The target is a SnoaL-like domain-containing protein from Alcaligenaceae.

Target sequence: MSDPLSLCHNQVMAFFRDLDENRYDALVRRLAPDGVWLRQGQTLAGRDAVLAALARRSPTQRIHHLICNLAAHAWSADRCAMRAYMLVVRHDSGAALSGPAPLTGIDTIRTIHIELARHDGAWLISRMANEDPGFSAQAA

Starting antibody Fv, numbered sequentially along each chain: VH: QVQLQQWGAGLLKPSETLSLTCAVYGGSLRGYFWSWIRQPPGKGLEWIGEIQQHGRTSYNPSLKSRVTMSVDTSKNQFSLKVSSVTAADTAVYFCARSPEDDPTLDVWGKGTTVTVSS VL: QSVLTQPPSASGTPGQRVSISCSGSSSNIGRRDVWWYQQLPGTAPKLLIFGNKKRPSGVPDRFSGSKSGTSASLAISGLRSEDEADYYCAAFDVSLDMGVFGTGTKVTVL

Predicted structure:
């Protein structure tokens, strides 16, 4: 029987893998039905709002969300709160890529906050919150 | 900073095609949605549509049958066409942008007045 | 088509508080953040509030926003003559897959 912290850890990592591989139906099933994502200064409440926002993502980008230092700081039998650094590497010329994307560095580093809750034996993300970036390639 | 300059014919006859262009200075088309908004005299703002660099569009359903937007990446410009104009299309037309992940229109052009006469 | 409804006008005397409501639905305000624009006569709209209640740099703190359920409100405290303008709420509508504007409120300073 898997340890609850290991299940929560996997849900967060799989969420971002699904995001990077454009598997949005799988992604939203990792959210609670009323789960909330505070993303880039916006509130996305519920699975349908998340799907609509993700449908607007560029189809020509290559992007990786590298989740580092993911650790729980509070948990119980039915709740878990986690925090991580999220590093984003992104390339988008507007054209399809025929090989490796140019690596121009890290686009942003943000702290992210994740709350998970147990729903009928499954751990689902109830809240995902992105802080403003601590590091940004766009910093003046 | 990023600035938008817009132009096009300001006086049209009914049934003509409205054509407006917006040029982007101090930034790239990439990473943003590019919008057209209009405002009839004495009336509110009406969102017309938006386009991304690779050509994805979303149009106001009430205008969709008459609206075409396009991007010219080599000139860093985007354009609006509204076919079969009538007096109801008389308005100030604005171009504007929003970040991909944030639909807030954060930079606006100064507006172009378009009048459809009889 | 307008899906966000605002009162057509609001007024107050200098120093008073004016509130402007914005009524939406579960496909817009109920699921997404609200923005507010100020439009002075003869000019393009200017961003006043984003993320329901956040102010861009340069916007005075007498402008505040709030949201509850499918409705939002803009409040102007300490009303000044320069606040006389048209005000629009805005939000993304999930069903329409686009941004939508409120009907607009003309604020008059008496």
């Amino acid at each position: 029987m898997s340890d609850p912290l290991s299940l929560c850890h996997n849900q967060v990592m799989a969420f971002f893998r699904d995001l990077d591989e454009n598997r949005y139906d799988a992604l939203v099933r990792r959210l609670a039905p009323d789960g909330v994502w505070l993303r880039q200064g916006q509130t996305l409440a519920g699975r349908d709002a998340v799907l609509a926002a993700l449908a607007r993502r560029s189809p020509t980008q290559r992007i990786h969300h590298l989740i580092c230092n993911l650790a729980a700081h509070a948990w119980s039998a039915d709740r878990c709160a986690m925090r991580a650094y999220m590093l984003v590497v992104r390339h988008d010329s507007g054209a399809a890529l025929s090989g490796p994307a140019p690596l121009t560095g890290i686009d942003t580093i943000r702290t992210i906050h994740i709350e998970l809750a147990r729903h009928d034996g499954a751990w689902l993300i109830s809240r995902m919150a992105n802080e403003d970036p601590g590091f940004s390639a766009q910093a003046a | 900073q990023v600035q938008l300059q817009q132009w096009g014919a300001g006086l049209l006859k009914p049934s003509e095609t409205l054509s407006l262009t917006c040029a982007v200075y101090g930034g790239s088309l990439r990473g943003y949605f590019w919008s057209w908004i209009r405002q009839p005299p004495g009336k509110g703002l009406e969102w017309i549509g938006e386009i991304q660099q690779h050509g994805r569009t979303s149009y106001n359903p009430s205008l969709k049958s008459r609206v075409t937007m396009s991007v010219d990446t080599s000139k860093n410009q985007f354009s609006l066409k509204v076919s079969s104009v009538t007096a109801a299309d008389t308005a100030v037309y604005f171009c504007a942008r929003s970040p991909e992940d944030d639909p807030t229109l954060d930079v606006w052009g100064k507006g172009t007045t378009v009048t459809v006469s009889s | 088509q307008s899906v966000l409804t605002q009162p057509p006008s609001a007024s107050g005397t200098p120093g008073q508080r004016v509130s402007i409501s914005c009524s939406g639905s579960s496909s817009n305000i109920g699921r997404r953040d609200v923005w507010w624009y100020q439009q002075l006569p003869g000019t393009a709209p200017k961003l006043l509030i984003f993320g329901n209640k956040k102010r861009p740099s340069g916007v005075p703190d007498r402008f505040s926003g709030s949201k509850s359920g499918t409705s939002a409100s803009l409040a102007i405290s300490g009303l000044r003559s320069e606040d006389e303008a048209d005000y629009y709420c805005a939000a993304f509508d999930v069903s329409l897959d686009m941004g939508v504007f409120g009907t607009g409120t003309k604020v008059t300073v008496l």

Every structure here is predicted, and every binding outcome is inferred from those structures rather than measured.

Probably, light-chain D97W leaves the binder holding the target less tightly, going by the prediction. The CDR-L3 aspartate makes no lasting contact, and with tryptophan the antibody cannot be placed reliably. No lost interaction explains this, though the indole may be too bulky. The starting design remains the template, the best design so far, on which the next variant is built.

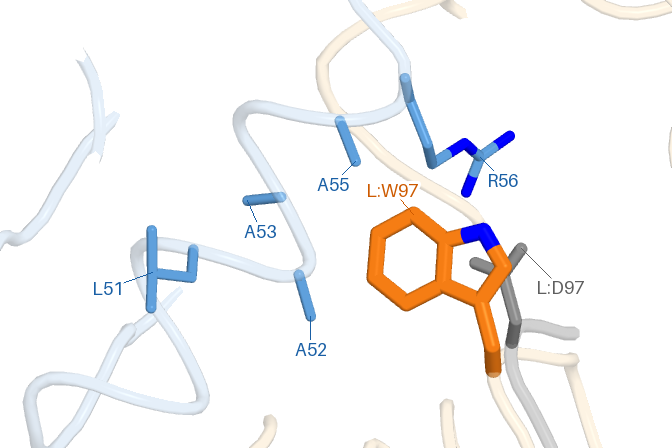
Light-chain D97W near target A52, A55 and R56, with the old side chain gray, the new one orange and target residues blue. Throughout, dashed lines are the polar contacts of just the one model drawn; only those that persist from model to model count as bonds in the text.

The variant with heavy-chain F33W and light-chain R32A, modelled with the target, is seemingly a weaker binder. In the template, F33 in CDR-H1 rests against target R56, and R32 in CDR-L1 against target L44. The variant has no dependable binding geometry. Either crowding by the larger ring or loss of arginine's long packing surface could be responsible.

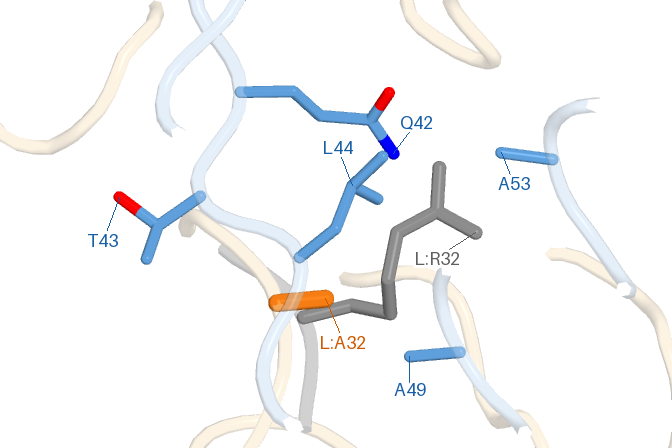
Light-chain R32A beside target T43, L44 and A49.

According to the structural model, heavy-chain D101L greatly decreases binding. This CDR-H3 aspartate forms a salt bridge with target R39 and both touches and hydrogen-bonds to target Q40. Leucine has a similar branched shape but can make neither polar interaction, which may be why no convincing complex emerges.

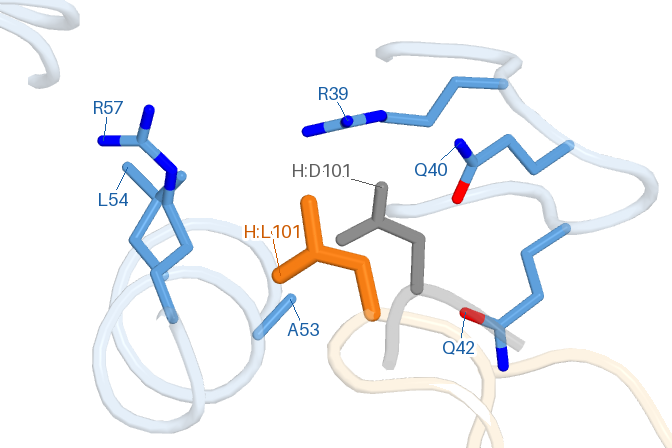
Heavy-chain D101L among target R39, Q40 and Q42.

The mutant carrying heavy-chain D102L and light-chain F92E is expected to bind far less avidly than the template. D102 in CDR-H3 lies against target Q42, and F92 in CDR-L3 against target R56; once both change, the antibody's placement is uncertain. Glutamate might seem a natural partner for arginine, but it sacrifices a flat aromatic face, while leucine brings a greasy group to a polar neighbour. Their effects cannot be separated.

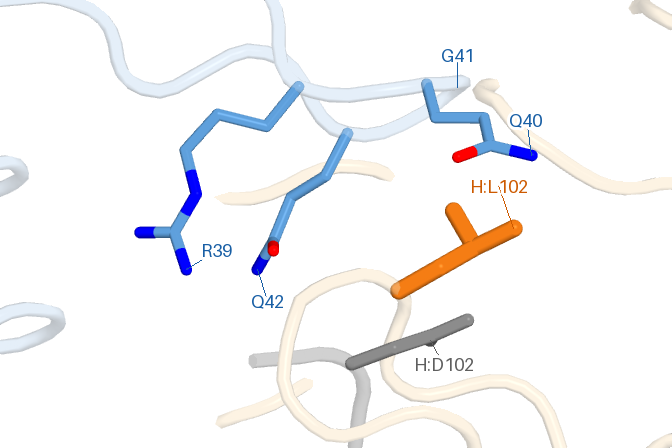
Heavy-chain D102L beside target Q40, G41 and Q42.

As for heavy-chain E100S with T104D, the binder ends up with much worse predicted binding. Within CDR-H3, E100 forms a salt bridge with target R90, whereas T104 has no regular partner. The model cannot dock this variant with confidence. Losing the bridge is the simplest explanation, although the new charge at 104 may also matter.

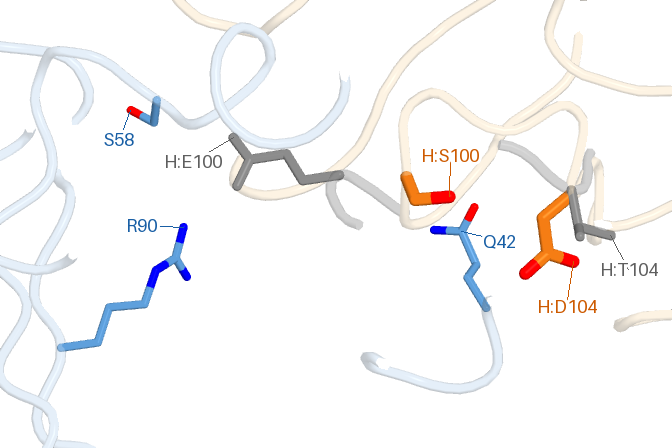
Heavy-chain E100S and T104D laid onto the template's pose, with target Q42, S58 and R90.

According to the prediction, heavy-chain Q53S makes the binder about as good at holding the target as before. The CDR-H2 glutamine only grazes target S93 and G94, and serine makes no persistent contact, so little seems to be lost. The template is unchanged.

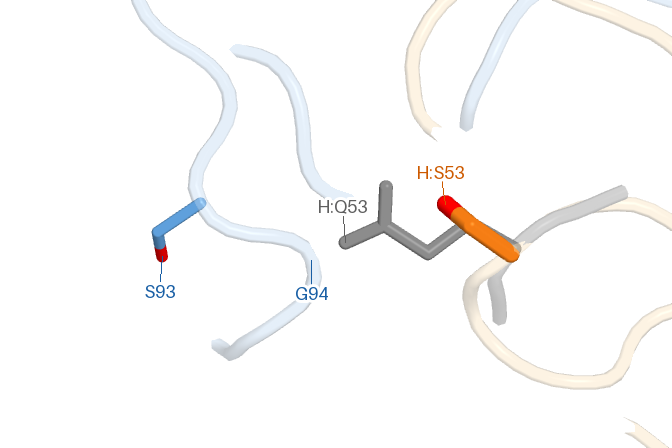
Heavy-chain Q53S near target S93 and G94.

Heavy-chain H54Q probably tightens binding, as modelled. The CDR-H2 histidine lies against target S58 and P59, and glutamine keeps only the P59 contact. Elsewhere, heavy-chain E100 gains a hydrogen bond to the backbone of target S58, and light-chain V94 meets target D48. The benefit may therefore be indirect, with a flexible amide letting neighbouring loops settle. This variant becomes the template.

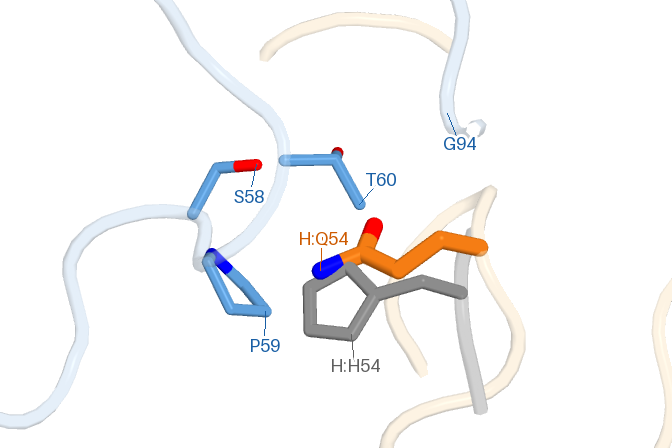
Heavy-chain H54Q beside target S58, P59 and T60.

Modelled in complex, the heavy-chain F33M and Q53A variant appears to be a much weaker binder. F33 leans on target R56, Q53 just brushes target G94, and their replacements yield no trustworthy arrangement. Since serine is tolerated at 53, suspicion falls on losing the ring at 33, though that mutation is not tested alone.

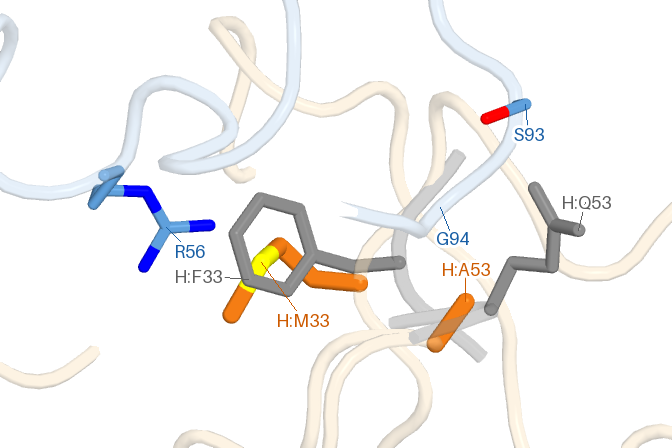
Heavy-chain F33M and Q53A with target R56, S93 and G94.

According to the structural model, light-chain K53N with D97F increases binding. Position 53 in CDR-L2 has no consistent target contact before or after. At 97, an unengaged aspartate gives way to a ring lying across the target's helical A52, A55 and R56, and light-chain V94 picks up target A52. This packing is the likelier cause, though K53N may contribute. The earlier tryptophan result, on a different template, suggests the patch has a size limit. Both mutations enter the template.

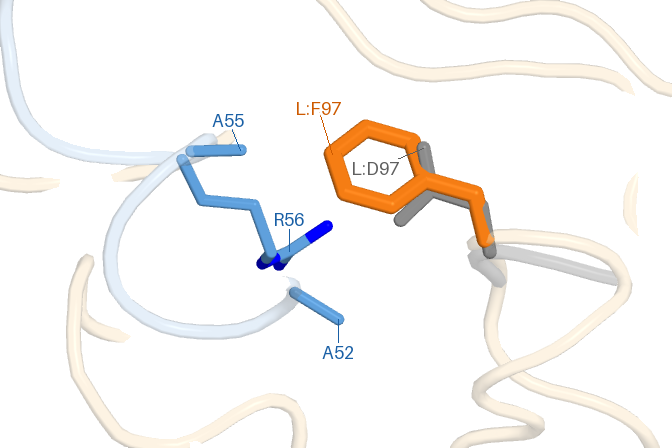
Light-chain D97F beside target A52, A55 and R56.

The heavy-chain R30N and F33Y mutant should, by prediction, bind more avidly than the template. Asparagine preserves arginine's hydrogen bond to the backbone of target D92. Tyrosine keeps the ring against target R56 and adds a hydrogen bond to its backbone, while heavy-chain Q54 gains one to target T60. These extra bonds plausibly help, but neither mutation can take sole credit. Both are carried forward.

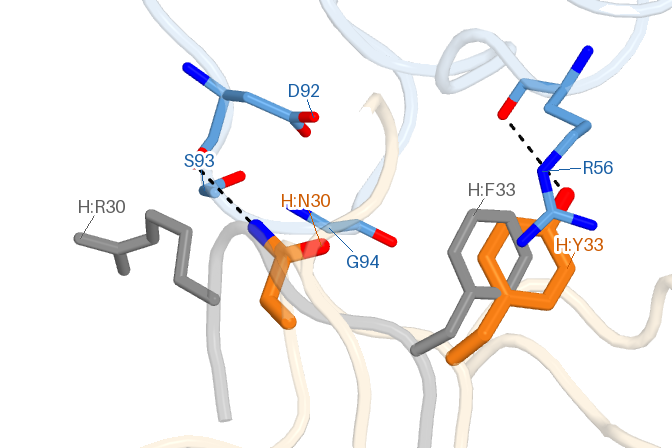
Heavy-chain R30N and F33Y with target R56, D92 and S93.

With heavy-chain N30R and Q53V, computed binding ends up far worse. The hydrogen bond from position 30 moves from the backbone of target D92 to that of S93, and valine loses glutamine's faint touch on target S93 and G94. These small changes hardly explain so large a drop. Earlier templates accommodate arginine at 30, so the beta-branched valine may be distorting CDR-H2.

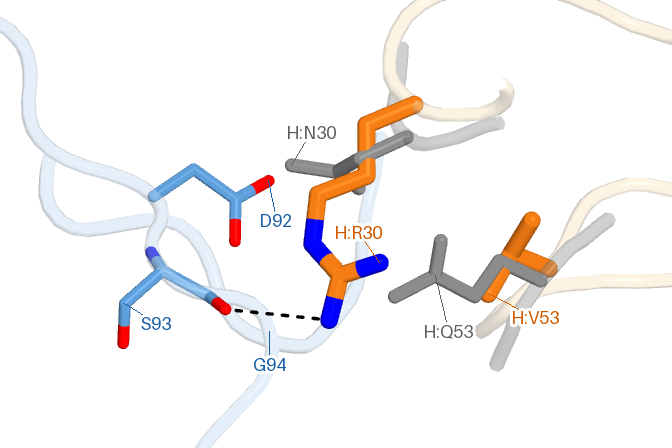
Heavy-chain N30R and Q53V near target D92, S93 and G94.

The prediction is that heavy-chain Q54G makes the binder much worse at holding the target. In the current template, Q54 hydrogen-bonds to target S58 and T60 and nestles against P59 and T60. With glycine, the model finds no reliable fit, presumably because the side chain is gone and the loop is floppier.

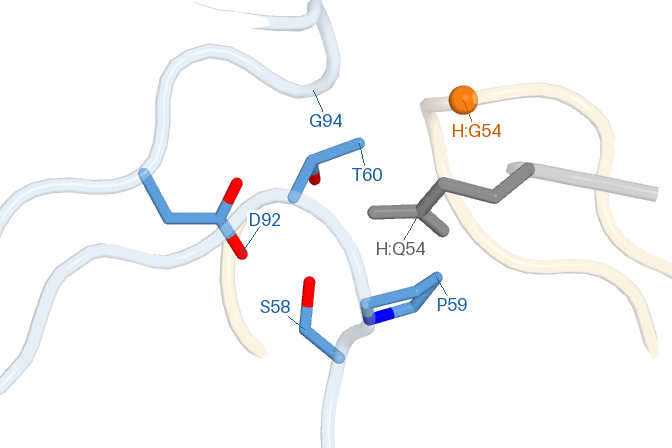
Heavy-chain Q54G beside target S58, P59 and T60.

Probably, heavy-chain Y33F with light-chain F92Y leaves modelled binding about as tight. Both rings still press against target R56. Position 33 loses its hydrogen bond, but heavy-chain S98 and P99 gain bonds to target R56, and heavy-chain N30 gains one to target D92, perhaps in compensation. The template stays.

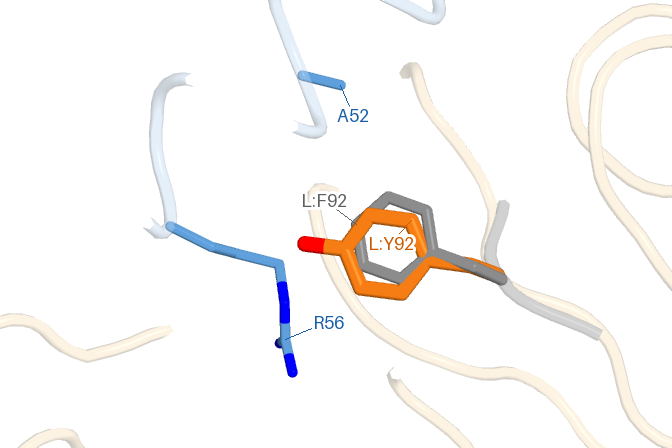
Light-chain F92Y beside target A52 and R56.

The heavy-chain D102E variant, modelled with the target, is seemingly a far weaker binder. Aspartate sits against target Q42 and hydrogen-bonds to it, whereas glutamate leaves the complex poorly defined. The charge is the same and only one methylene is added, so side-chain length appears critical here.

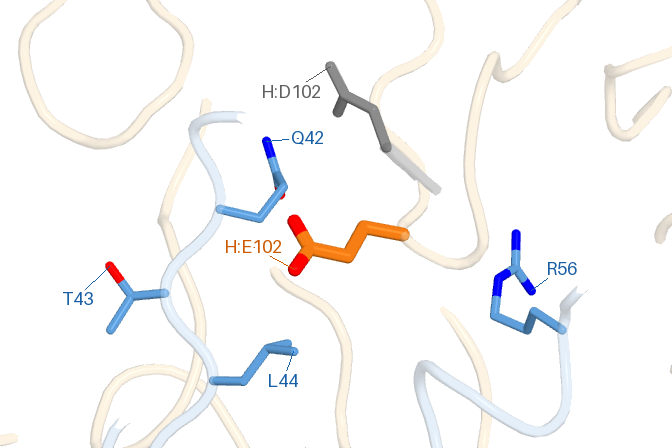
Heavy-chain D102E laid onto the template's pose, with target Q42, T43 and L44.

In the structural model, light-chain D33Y sharply decreases binding. This CDR-L1 aspartate fits against target T43, hydrogen-bonding to both its backbone and its side chain. The tyrosine variant cannot be positioned with any assurance; a long aromatic group is unlikely to reproduce that compact polar grip.

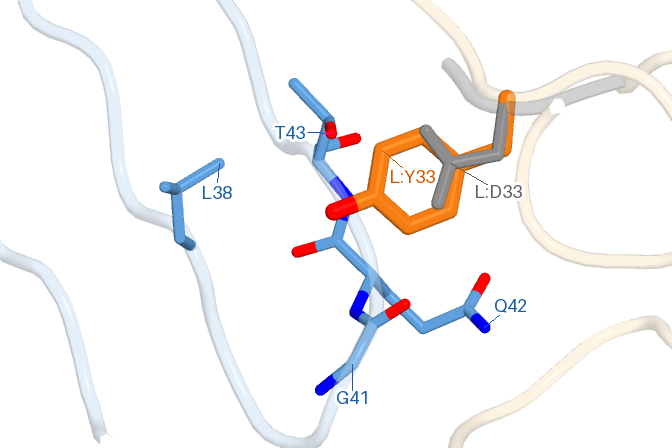
Light-chain D33Y laid onto the template's pose, with target G41, Q42 and T43.

The mutant with heavy-chain N30R and light-chain F92Y is expected to bind much as the template does. Arginine retains the bond to the backbone of target D92 and stretches along D92, S93 and G94. Tyrosine, like phenylalanine, rests on target R56, which gains hydrogen bonds from the backbones of heavy-chain P99 and E100. Additional contacts evidently need not improve a prediction, and neither mutation is kept.

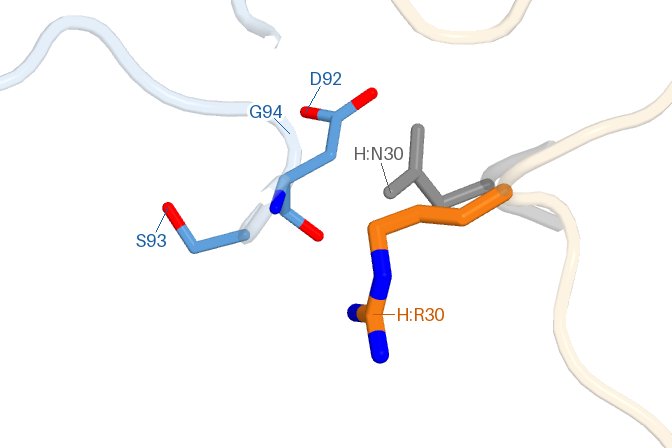
Heavy-chain N30R beside target D92, S93 and G94.

The best design overall carries heavy-chain R30N, F33Y and H54Q with light-chain K53N and D97F. It is predicted to bind far better than the start, with moderate confidence in its modelled interface.

Final sequence: VH: QVQLQQWGAGLLKPSETLSLTCAVYGGSLNGYYWSWIRQPPGKGLEWIGEIQQQGRTSYNPSLKSRVTMSVDTSKNQFSLKVSSVTAADTAVYFCARSPEDDPTLDVWGKGTTVTVSS VL: QSVLTQPPSASGTPGQRVSISCSGSSSNIGRRDVWWYQQLPGTAPKLLIFGNNKRPSGVPDRFSGSKSGTSASLAISGLRSEDEADYYCAAFDVSLFMGVFGTGTKVTVL

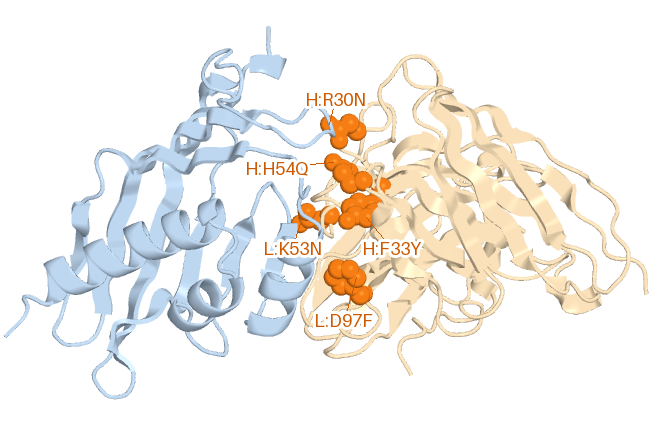
The whole final complex, with the target pale blue, the binder pale orange and side chains that differ from the start as orange spheres.

The predictions favor aromatic rings around target R56, alongside its salt bridge to heavy-chain E50. Phenylalanine or tyrosine serves at heavy-chain 33 and light-chain 92, and phenylalanine at light-chain 97 extends the packing over target A52 and A55. Nearby, light-chain V94 covers target A49 and A52, light-chain R31 pairs with target D48, and light-chain R32 lies against target L44.

At the polar sites, they favor short aspartates at heavy-chain 102 and light-chain 33 for target Q42 and T43, glutamine at heavy-chain 54 for the target's S58 to T60 loop, and glutamate at heavy-chain 100 for target R90. Heavy-chain D101 is worth keeping, although its initial contacts are not seen in the final interface. Heavy-chain 30 can reach the backbone of target D92 with either asparagine or arginine.

The predictions disfavor tryptophan at light-chain 97, tyrosine at light-chain 33, and heavy-chain glycine at 54, leucine at 101 or glutamate at 102. Paired mutations also argue, less firmly, against tryptophan or methionine at heavy-chain 33, valine at heavy-chain 53 and glutamate at light-chain 92.